Designing a minibinder against the ferric uptake regulator

The starting design is a 94-residue minibinder that rests a helix and a strand against the ferric uptake regulator from Negativicutes. Every structure and binding effect described here is computed, not measured.

Target sequence: MNESLKAEDIIRQYGLKLTQPRLKVLRLLLSRQEVLTADEIYEALVKEGTSLNFSTVYRTLETFTDEKITEKVQMPQSRKAGFLLFTMSHTHNLICLGCHKVIHIHGCPLHDFSEDLAKKTDFDIVGHDLTLYGYCTNCQKKKGRVHHDA

Starting binder sequence: DDDDDEEDEAIVLLLAESMFRWIQQIIEDRGSDLLVRVQVRLRSPNRTIYIRMYAVFSSPYVPFTIHLETGRGYREYFLEFRDSGELVKFIRLQ

In silico complex, binder last:
């Protein structure tokens, strides 16, 4: 299934109208496995020949974030938030500090924490953010002279 | 009060242990440090706790800094595990 058909299916599943901004933004996000700012998304779409303006791209991202199609992600050493596809399987992401590629990590550590918390206290988890930062295998090799034999 | 302090310490330890076990399961190669940032909002009938946790998964020690914000104030804890999983420090800094 190519990204175009996948993007249409996702938009319909969320009950949103199919519009060119939504399709173009979502296709770009589906084709990339990285955190992108609104500026970077806009610039990539312009490079692909898109006539969308920045405000339209930004409003599309706001809609996607509100609908849980995307999430905002803080990057170290940056004041601008990035955007990333929100995974429906509740997966967590390792963000490479070298190339900003995203590595999906399956499982949820907070499930076990929540179960243990409920056994020992009357607390529930009502919100969370979890982000992992590190270096992918390629970037480790470029930097990795420090712990090469680990 | 003192009951809250003991409960807070239990929650901090529980979160750190859960995160340690999970990260240990997903790390196969440790060529570099892994930074972990977690924010969790907890609620009970009596109070709400915000937790911010930072950890550096490295060798031979894995330090955690954990900040709790409650209705009664701010708490800060430092925990340190050996990379084998043994807890070797648990200090309330504030």
């Amino acid at each position: 299934m190519n990204e175009s058909l996948k993007a249409e299916d996702i938009i319909r599943q969320y009950g949103l109208k199919l519009t060119q901004p939504r399709l173009k933004v979502l296709r770009l996000l589906l084709s990339r496995q990285e955190v992108l700012t609104a500026d970077e998304i806009y610039e990539a779409l312009v490079k692909e020949g898109t006539s969308l303006n920045f405000s339209t791209v930004y409003r599309t991202l706001e809609t996607f974030t509100d609908e849980k199609i995307t999430e905002k992600v803080q990057m170290p050493q940056s004041r601008k938030a990035g955007f990333l596809l929100f995974t429906m399987s509740h997966t967590h992401n390792l963000i490479c500090l070298g190339c900003h590629k995203v590595i999906h990590i399956h499982g949820c550590p907070l499930h076990d924490f929540s179960e243990d918390l409920a056994k020992k206290t009357d607390f529930d988890i009502v919100g969370h953010d979890l982000t992992l930062y590190g270096y992918c295998t390629n970037c480790q090799k470029k930097k990795g002279r420090v712990h090469h034999d680990a | 009060d003192d009951d809250d302090d003991e409960e807070d310490e239990a929650i901090v330890l529980l979160l750190a242990e859960s995160m340690f076990r999970w990260i240990q399961q997903i790390i196969e190669d440790r060529g570099s440090d892994l930074l972990v940032r977690v924010q969790v909002r907890l609620r009970s009938p009596n109070r709400t706790i915000y937790i911010r946790m930072y950890a550096v998964f490295s060798s031979p020690y894995v330090p955690f800094t954990i900040h709790l914000e409650t209705g009664r104030g701010y708490r800060e804890y430092f925990l340190e595990f050996r990379d084998s999983g043994e807890l070797v420090k648990f200090i309330r800094l504030q």

The binder's first strand, from L35 to R43, pairs through backbone hydrogen bonds with the target strand spanning D124 to Y133. Alongside it, the binder's first helix lays I11, L14, L15, M19 and W22 over a largely nonpolar surface that includes target F113, L117, F123, L130 and L132. Each mutant is made from, and compared with, the best design so far, called the baseline.

1. Does predicted binding go down after S18E+S32T? No, it goes up, and this mutant becomes the baseline. Binder S18 touches target F113; the longer glutamate keeps that contact and reaches D112, although it brings negative charge near target D112 and D116. In a binder loop, S32 only grazes the target, whereas threonine hydrogen-bonds to the backbone of target Y135. The added contacts may outweigh the repulsion, but neither replacement can be credited alone.

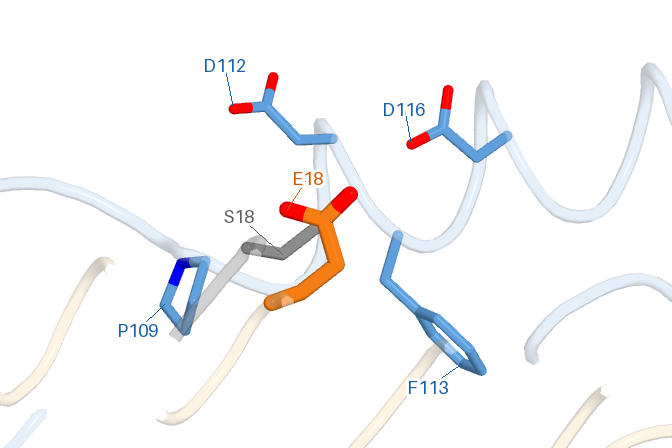
S18E, with the old side chain in gray, the new one in orange, and target P109, D112, F113 and D116 in blue. Only one of the repeated predictions is pictured each time, with dashes for its possible hydrogen bonds; the description keeps to bonds found in a majority of the models.

2. Should E18H+V38L+R41L count as a gain-of-binding mutant? Yes, it is predicted to gain binding, and all three replacements enter the baseline. Histidine stays against target D112 and F113 while exchanging the charge repulsion for a hydrogen bond to D116. Binder L38 keeps valine's contact with target L130 and extends to L110. Binder L41 preserves the strand pairing and adds target F86. Better charge matching and fuller nonpolar packing plausibly both contribute.

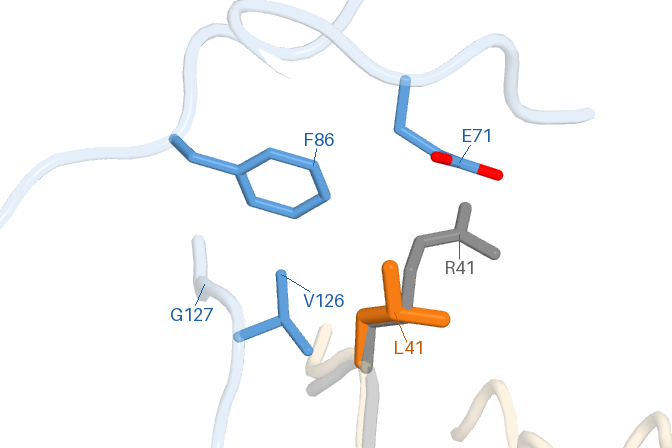
R41L near target E71, F86, V126 and G127, with the old binder laid onto the new pose.

3. Is R30Q+L35I+S59R a stronger or weaker binder than the baseline? Neither: it is modelled about on par, so the baseline stays. Binder Q30 retains arginine's contacts with target I105 and Q140 and adds L94. Binder I35 meets target Y133 just as leucine does, and position 59 makes no lasting contact with either side chain. Small gains and losses elsewhere leave the interface much the same.

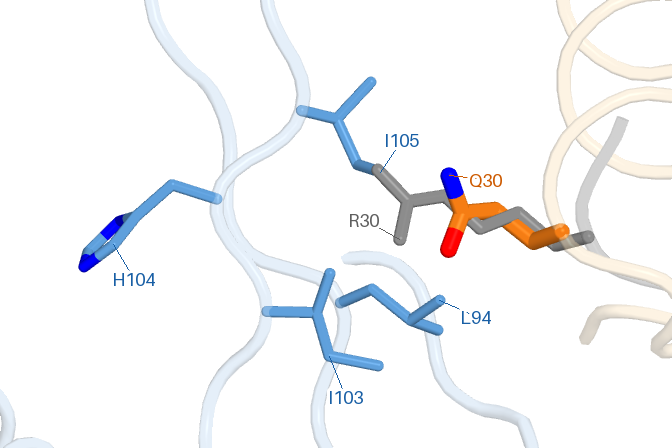
R30Q beside target L94, I103, H104 and I105.

4. What does L35I+V36L+R37M do to binding? Nothing notable; predicted binding holds steady and the mutant is set aside. The strand pairing survives, as it can when the bonds belong to the backbone. Binder L36 adds target L130 to its contact with L132, and binder M37 gains target Y133, but binder L38 loses target L110. Packing may simply be redistributed.

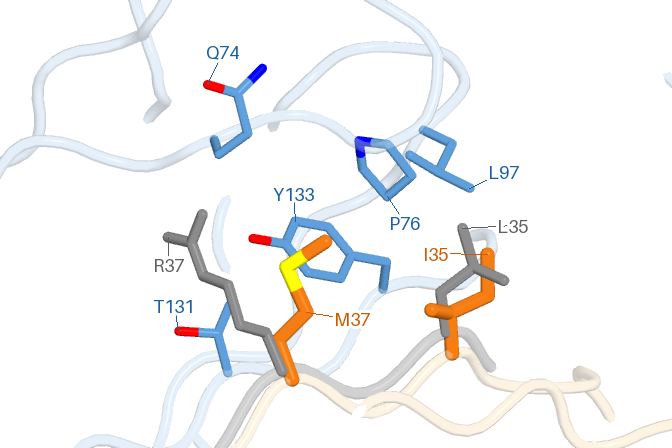
R37M and L35I with target Q74, P76, L97, T131 and Y133.

5. Does the binder hold the target better with T32H+R43Y+Y50I? No, the prediction is worse, and the baseline stands. Binder H32 gives up threonine's hydrogen bond to the backbone of target Y135 and only brushes Q140. Binder Y43 repeats arginine's contacts with target D124 and V126, while position 50 stays off the interface. The lost bond is a possible cause, though replacing Y50 could also disturb the binder's own fold.

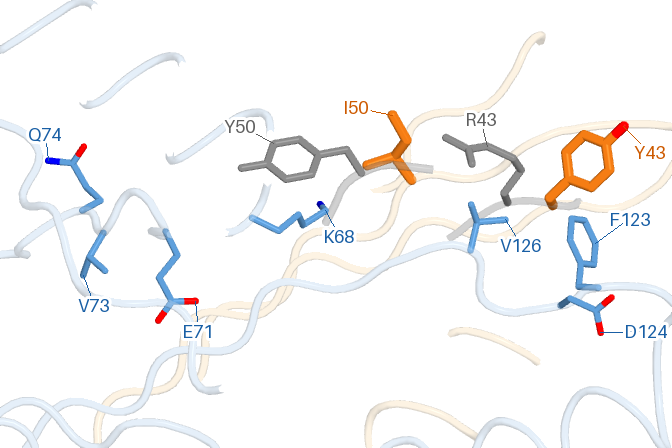
R43Y and Y50I, with target residues including E71, F123, D124 and V126.

6. Is the effect of L35I+L42I+I49L on affinity enhancing, neutral or detrimental? Neutral, by computation, so nothing is carried forward. Binder I42 keeps leucine's contacts with target L117, F123 and I125 and adds D124, while binder V40 loses target I125. Binder positions 35 and 49 keep their partners. Leucine and isoleucine differ only in branching, which these sites appear to tolerate.

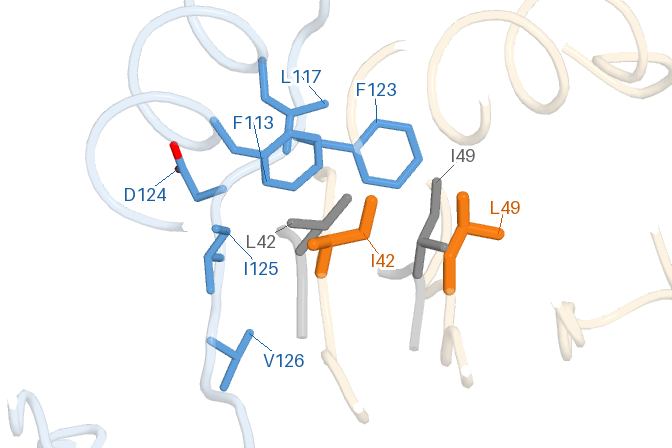
L42I and I49L among target F113, L117, F123, D124, I125 and V126.

7. Does binding drop after L14R+L35I? No, it is predicted to stay level, and the baseline is unchanged. Binder L14 lies against target F113 and D116. Arginine keeps F113 and forms a salt bridge with D116, but it also approaches the positive target K120, and binder H18 loses its bond to D116. With binder I35 again acting like leucine, the new attraction may just be cancelled by these costs.

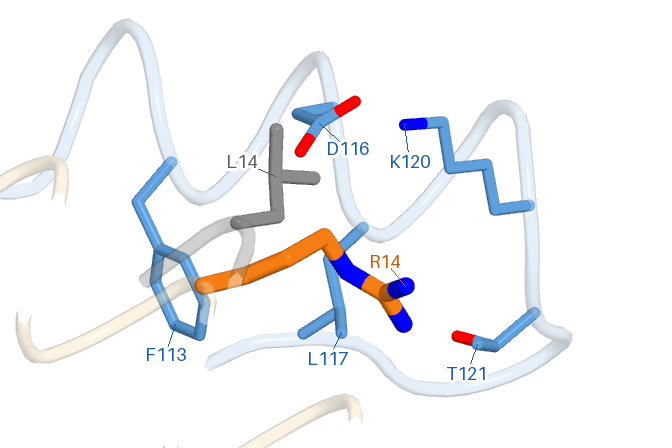
L14R with target F113, D116, L117, K120 and T121.

8. Should L38D+S44A be considered a gain-of-binding mutant? No, it loses binding in the model and is dropped. Aspartate hydrogen-bonds to target H128 and still touches L130, but lacks leucine's contact with L110. Binder A44 keeps serine's partners, while binder R30, T32 and V40 each lose an interaction. Putting a charge among leucines probably costs more than the hydrogen bond repays, because a carboxylate must shed water to sit there.

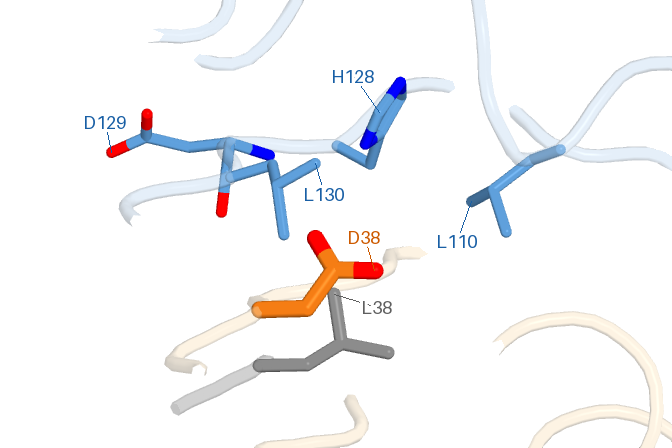
L38D beside target L110, H128, D129 and L130.

9. Is E7T+L42I stronger or weaker than the baseline? Neither; its expected binding is about equal, and it is not kept. Threonine removes the repulsion between binder E7 and target D122 but only skims target T121 and F123. Binder I42 again adds target D124. The repulsion seems to matter little, perhaps because water screens it.

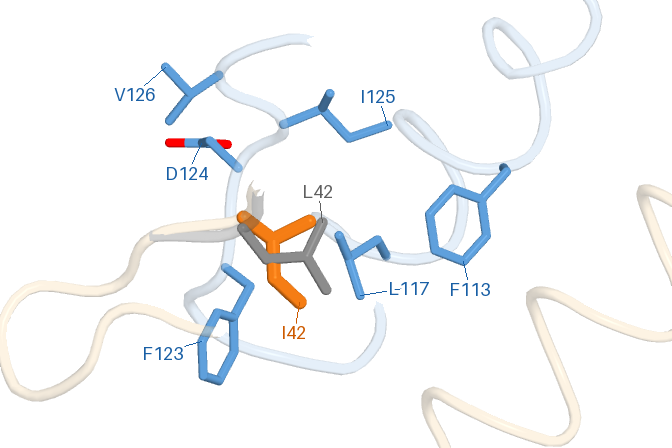
L42I with target F113, L117, F123, D124, I125 and V126.

10. What does M19F+L38W+R43W do to binding? It greatly weakens predicted binding, so the baseline remains. Binder F19 and W43 keep their predecessors' partners, and W38 even adds target P109 and a hydrogen bond to H128. Along the helix, however, binder I11 loses target L117 and binder L14 loses target D116. The contacts alone hardly explain so large a fall. Since binder F19 and W38 both press on target P109 and L130, their rings may crowd the interface.

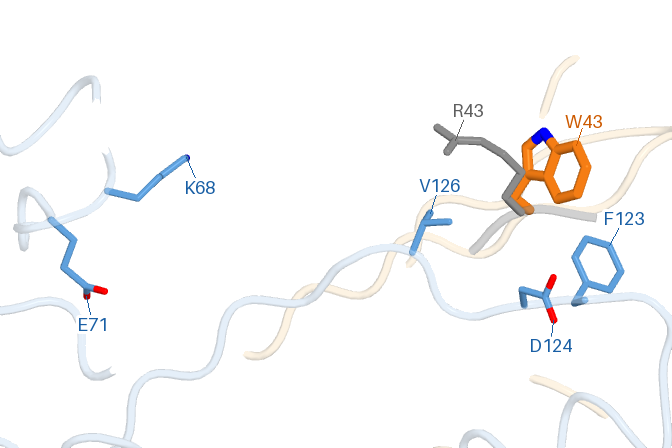
R43W near target K68, E71, F123, D124 and V126.

11. Does the binder bind better with R37M+V88L? No, the prediction is about the same, and neither replacement is adopted. Methionine preserves arginine's backbone bond to target T131 and adds packing against Y133, while binder L35 picks up target P76. Binder position 88 has no stable contact before or after. Extra nonpolar contact here apparently offers little.

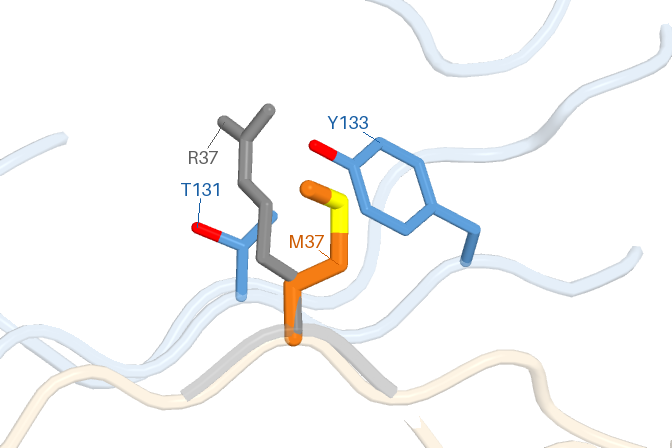
R37M beside target T131 and Y133.

12. How would you classify E7S+Q39L: enhancing, neutral or detrimental? Neutral for computed affinity, leaving the baseline in place. Binder S7 escapes the repulsion from target D122 without finding a new partner. Binder L39 keeps glutamine's backbone bond to target D129 and also leans on that residue. Binder R37 gains a salt bridge to target D129 and a hydrogen bond to T131, while binder V40 loses target I125. Polar gains can be worth little when water competes for the same groups.

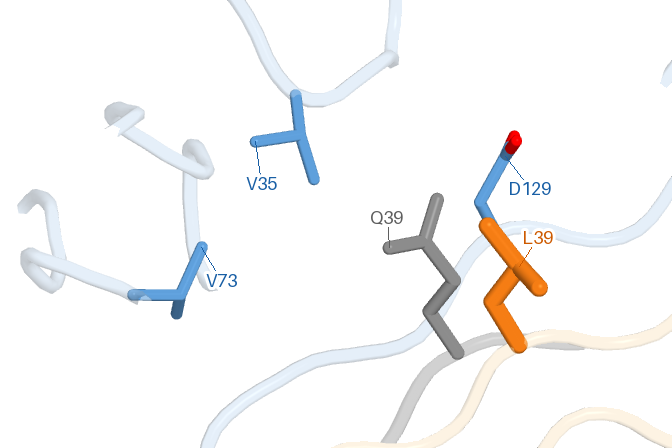
Q39L with target V35, V73 and D129.

13. Does binding go down after L34F+Q39S+L41F? Yes, it is predicted to fall, and the mutant is discarded. Binder F34 and S39 keep the earlier contacts. Binder F41 maintains the strand pairing but loses leucine's packing against target F86 and V126, and binder R30 loses its bond to target Q140. The rigid ring may fit position 41 less well than leucine, though its effect is not isolated.

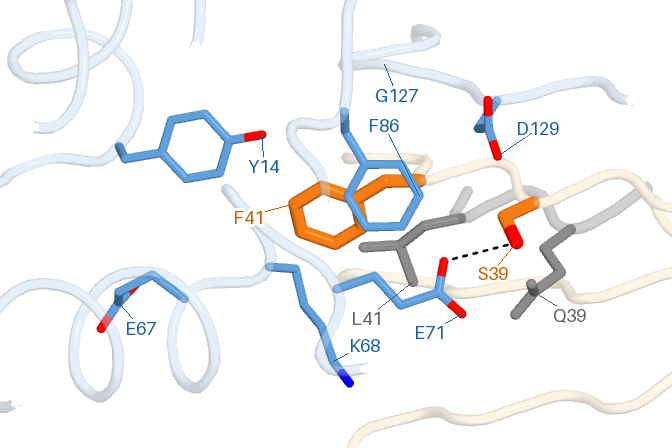
L41F and Q39S, with target residues including E71, F86, G127 and D129.

14. Is I11M+S44H a gain-of-binding mutant? No, it loses modelled binding, and the baseline holds. Binder I11 touches target L117, T121 and F123, whereas methionine retains only L117. Binder H44 sits against target D122 and F123, as serine does. Branched isoleucine probably fills this patch better than flexible methionine, although the bulkier histidine may share responsibility.

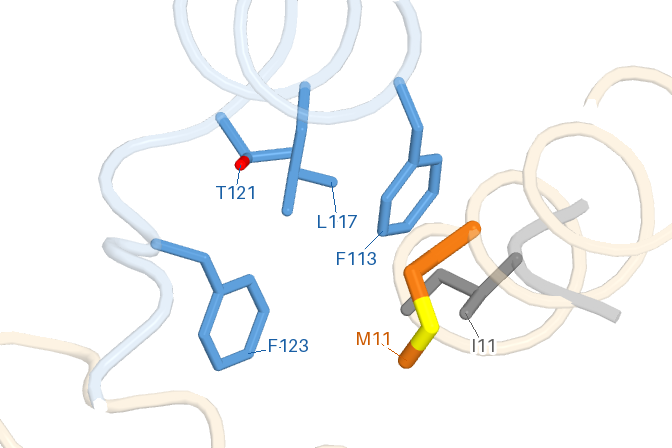
I11M among target F113, L117, T121 and F123.

15. Is L14M+I23K a stronger or weaker binder than the baseline? Weaker, as predicted by the model, so it is left behind. Binder M14 adds target L117 and K120 to leucine's contacts. Binder K23, though, loses isoleucine's contact with target L132, and binder T32 loses its bond to target Y135. The same L132 contact also disappears in the neutral third mutant, so lysine's charge near a nonpolar surface, or the lost loop bond, may matter more.

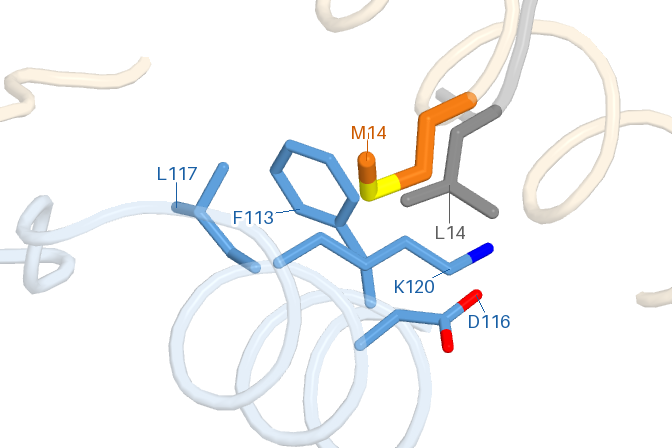
L14M beside target F113, D116, L117 and K120.

16. What does I26V+L42V+R72E do to binding? Nothing notable; computed binding holds steady, and the baseline is retained. Binder V42 still reaches target L117, F123 and I125. Binder position 26 only grazes the target with either side chain, and position 72 makes no lasting contact. Binder I23 slips off target L132 without evident cost, and the smaller side chains appear adequate.

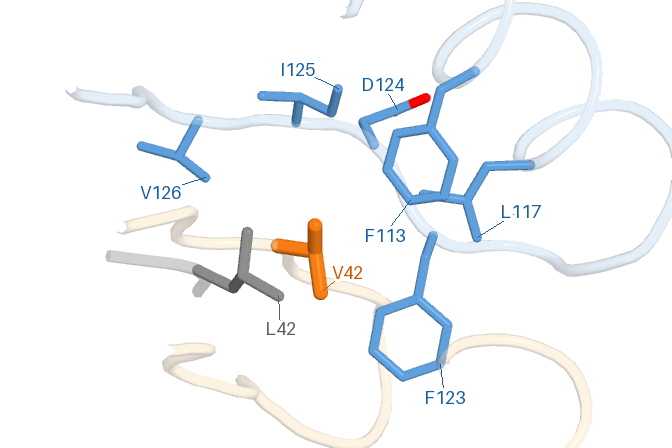
L42V with target F113, L117, F123, D124, I125 and V126.

The best design overall is the second mutant, which differs from the start by S18H+S32T+V38L+R41L. It is predicted to bind far better than the starting design, and its interface is modelled with confidence.

Final binder sequence: DDDDDEEDEAIVLLLAEHMFRWIQQIIEDRGTDLLVRLQVLLRSPNRTIYIRMYAVFSSPYVPFTIHLETGRGYREYFLEFRDSGELVKFIRLQ

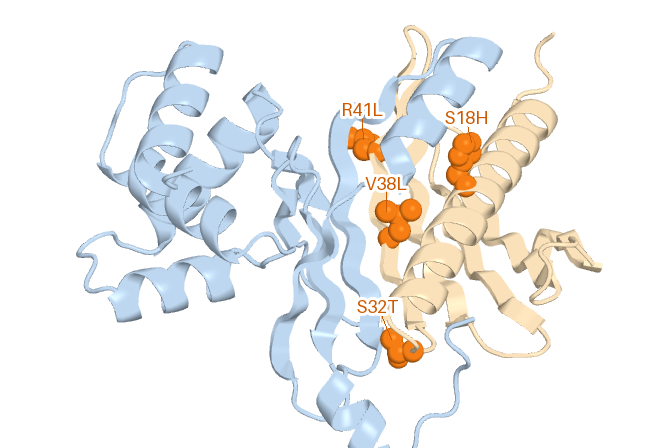
The whole final complex, with the target in pale blue, the binder in pale orange and the side chains that differ from the start as orange spheres.

For this target, the predictions favor a binder strand paired with target D124 to Y133, beside a helix that covers the neighboring nonpolar surface with I11, L14, L15, M19, W22 and I23. Binder L15 and W22 are never replaced, so their importance is inferred from contacts alone.

The favored binder side chains are moderate in size and matched to their surroundings. Isoleucine at 11 meets target L117 and F123, leucine at 38 meets target L110 and L130, and leucine at 41 meets target F86 and V126. Among the polar positions, histidine at 18 bonds to target D116, and threonine at 32 bonds to the backbone of target Y135. Binder positions 35, 42 and 49 accept similar aliphatic residues, and changes at 7 and 37 bring no predicted advantage.

The predictions argue against charge at binder positions 23 and 38, against loading 19, 38, 41 and 43 with aromatic rings, and against giving up the loop hydrogen bond. Both mutants that replace binder S44 also fare worse. Because these replacements come in groups, each warning is firmer for the combination than for any single position.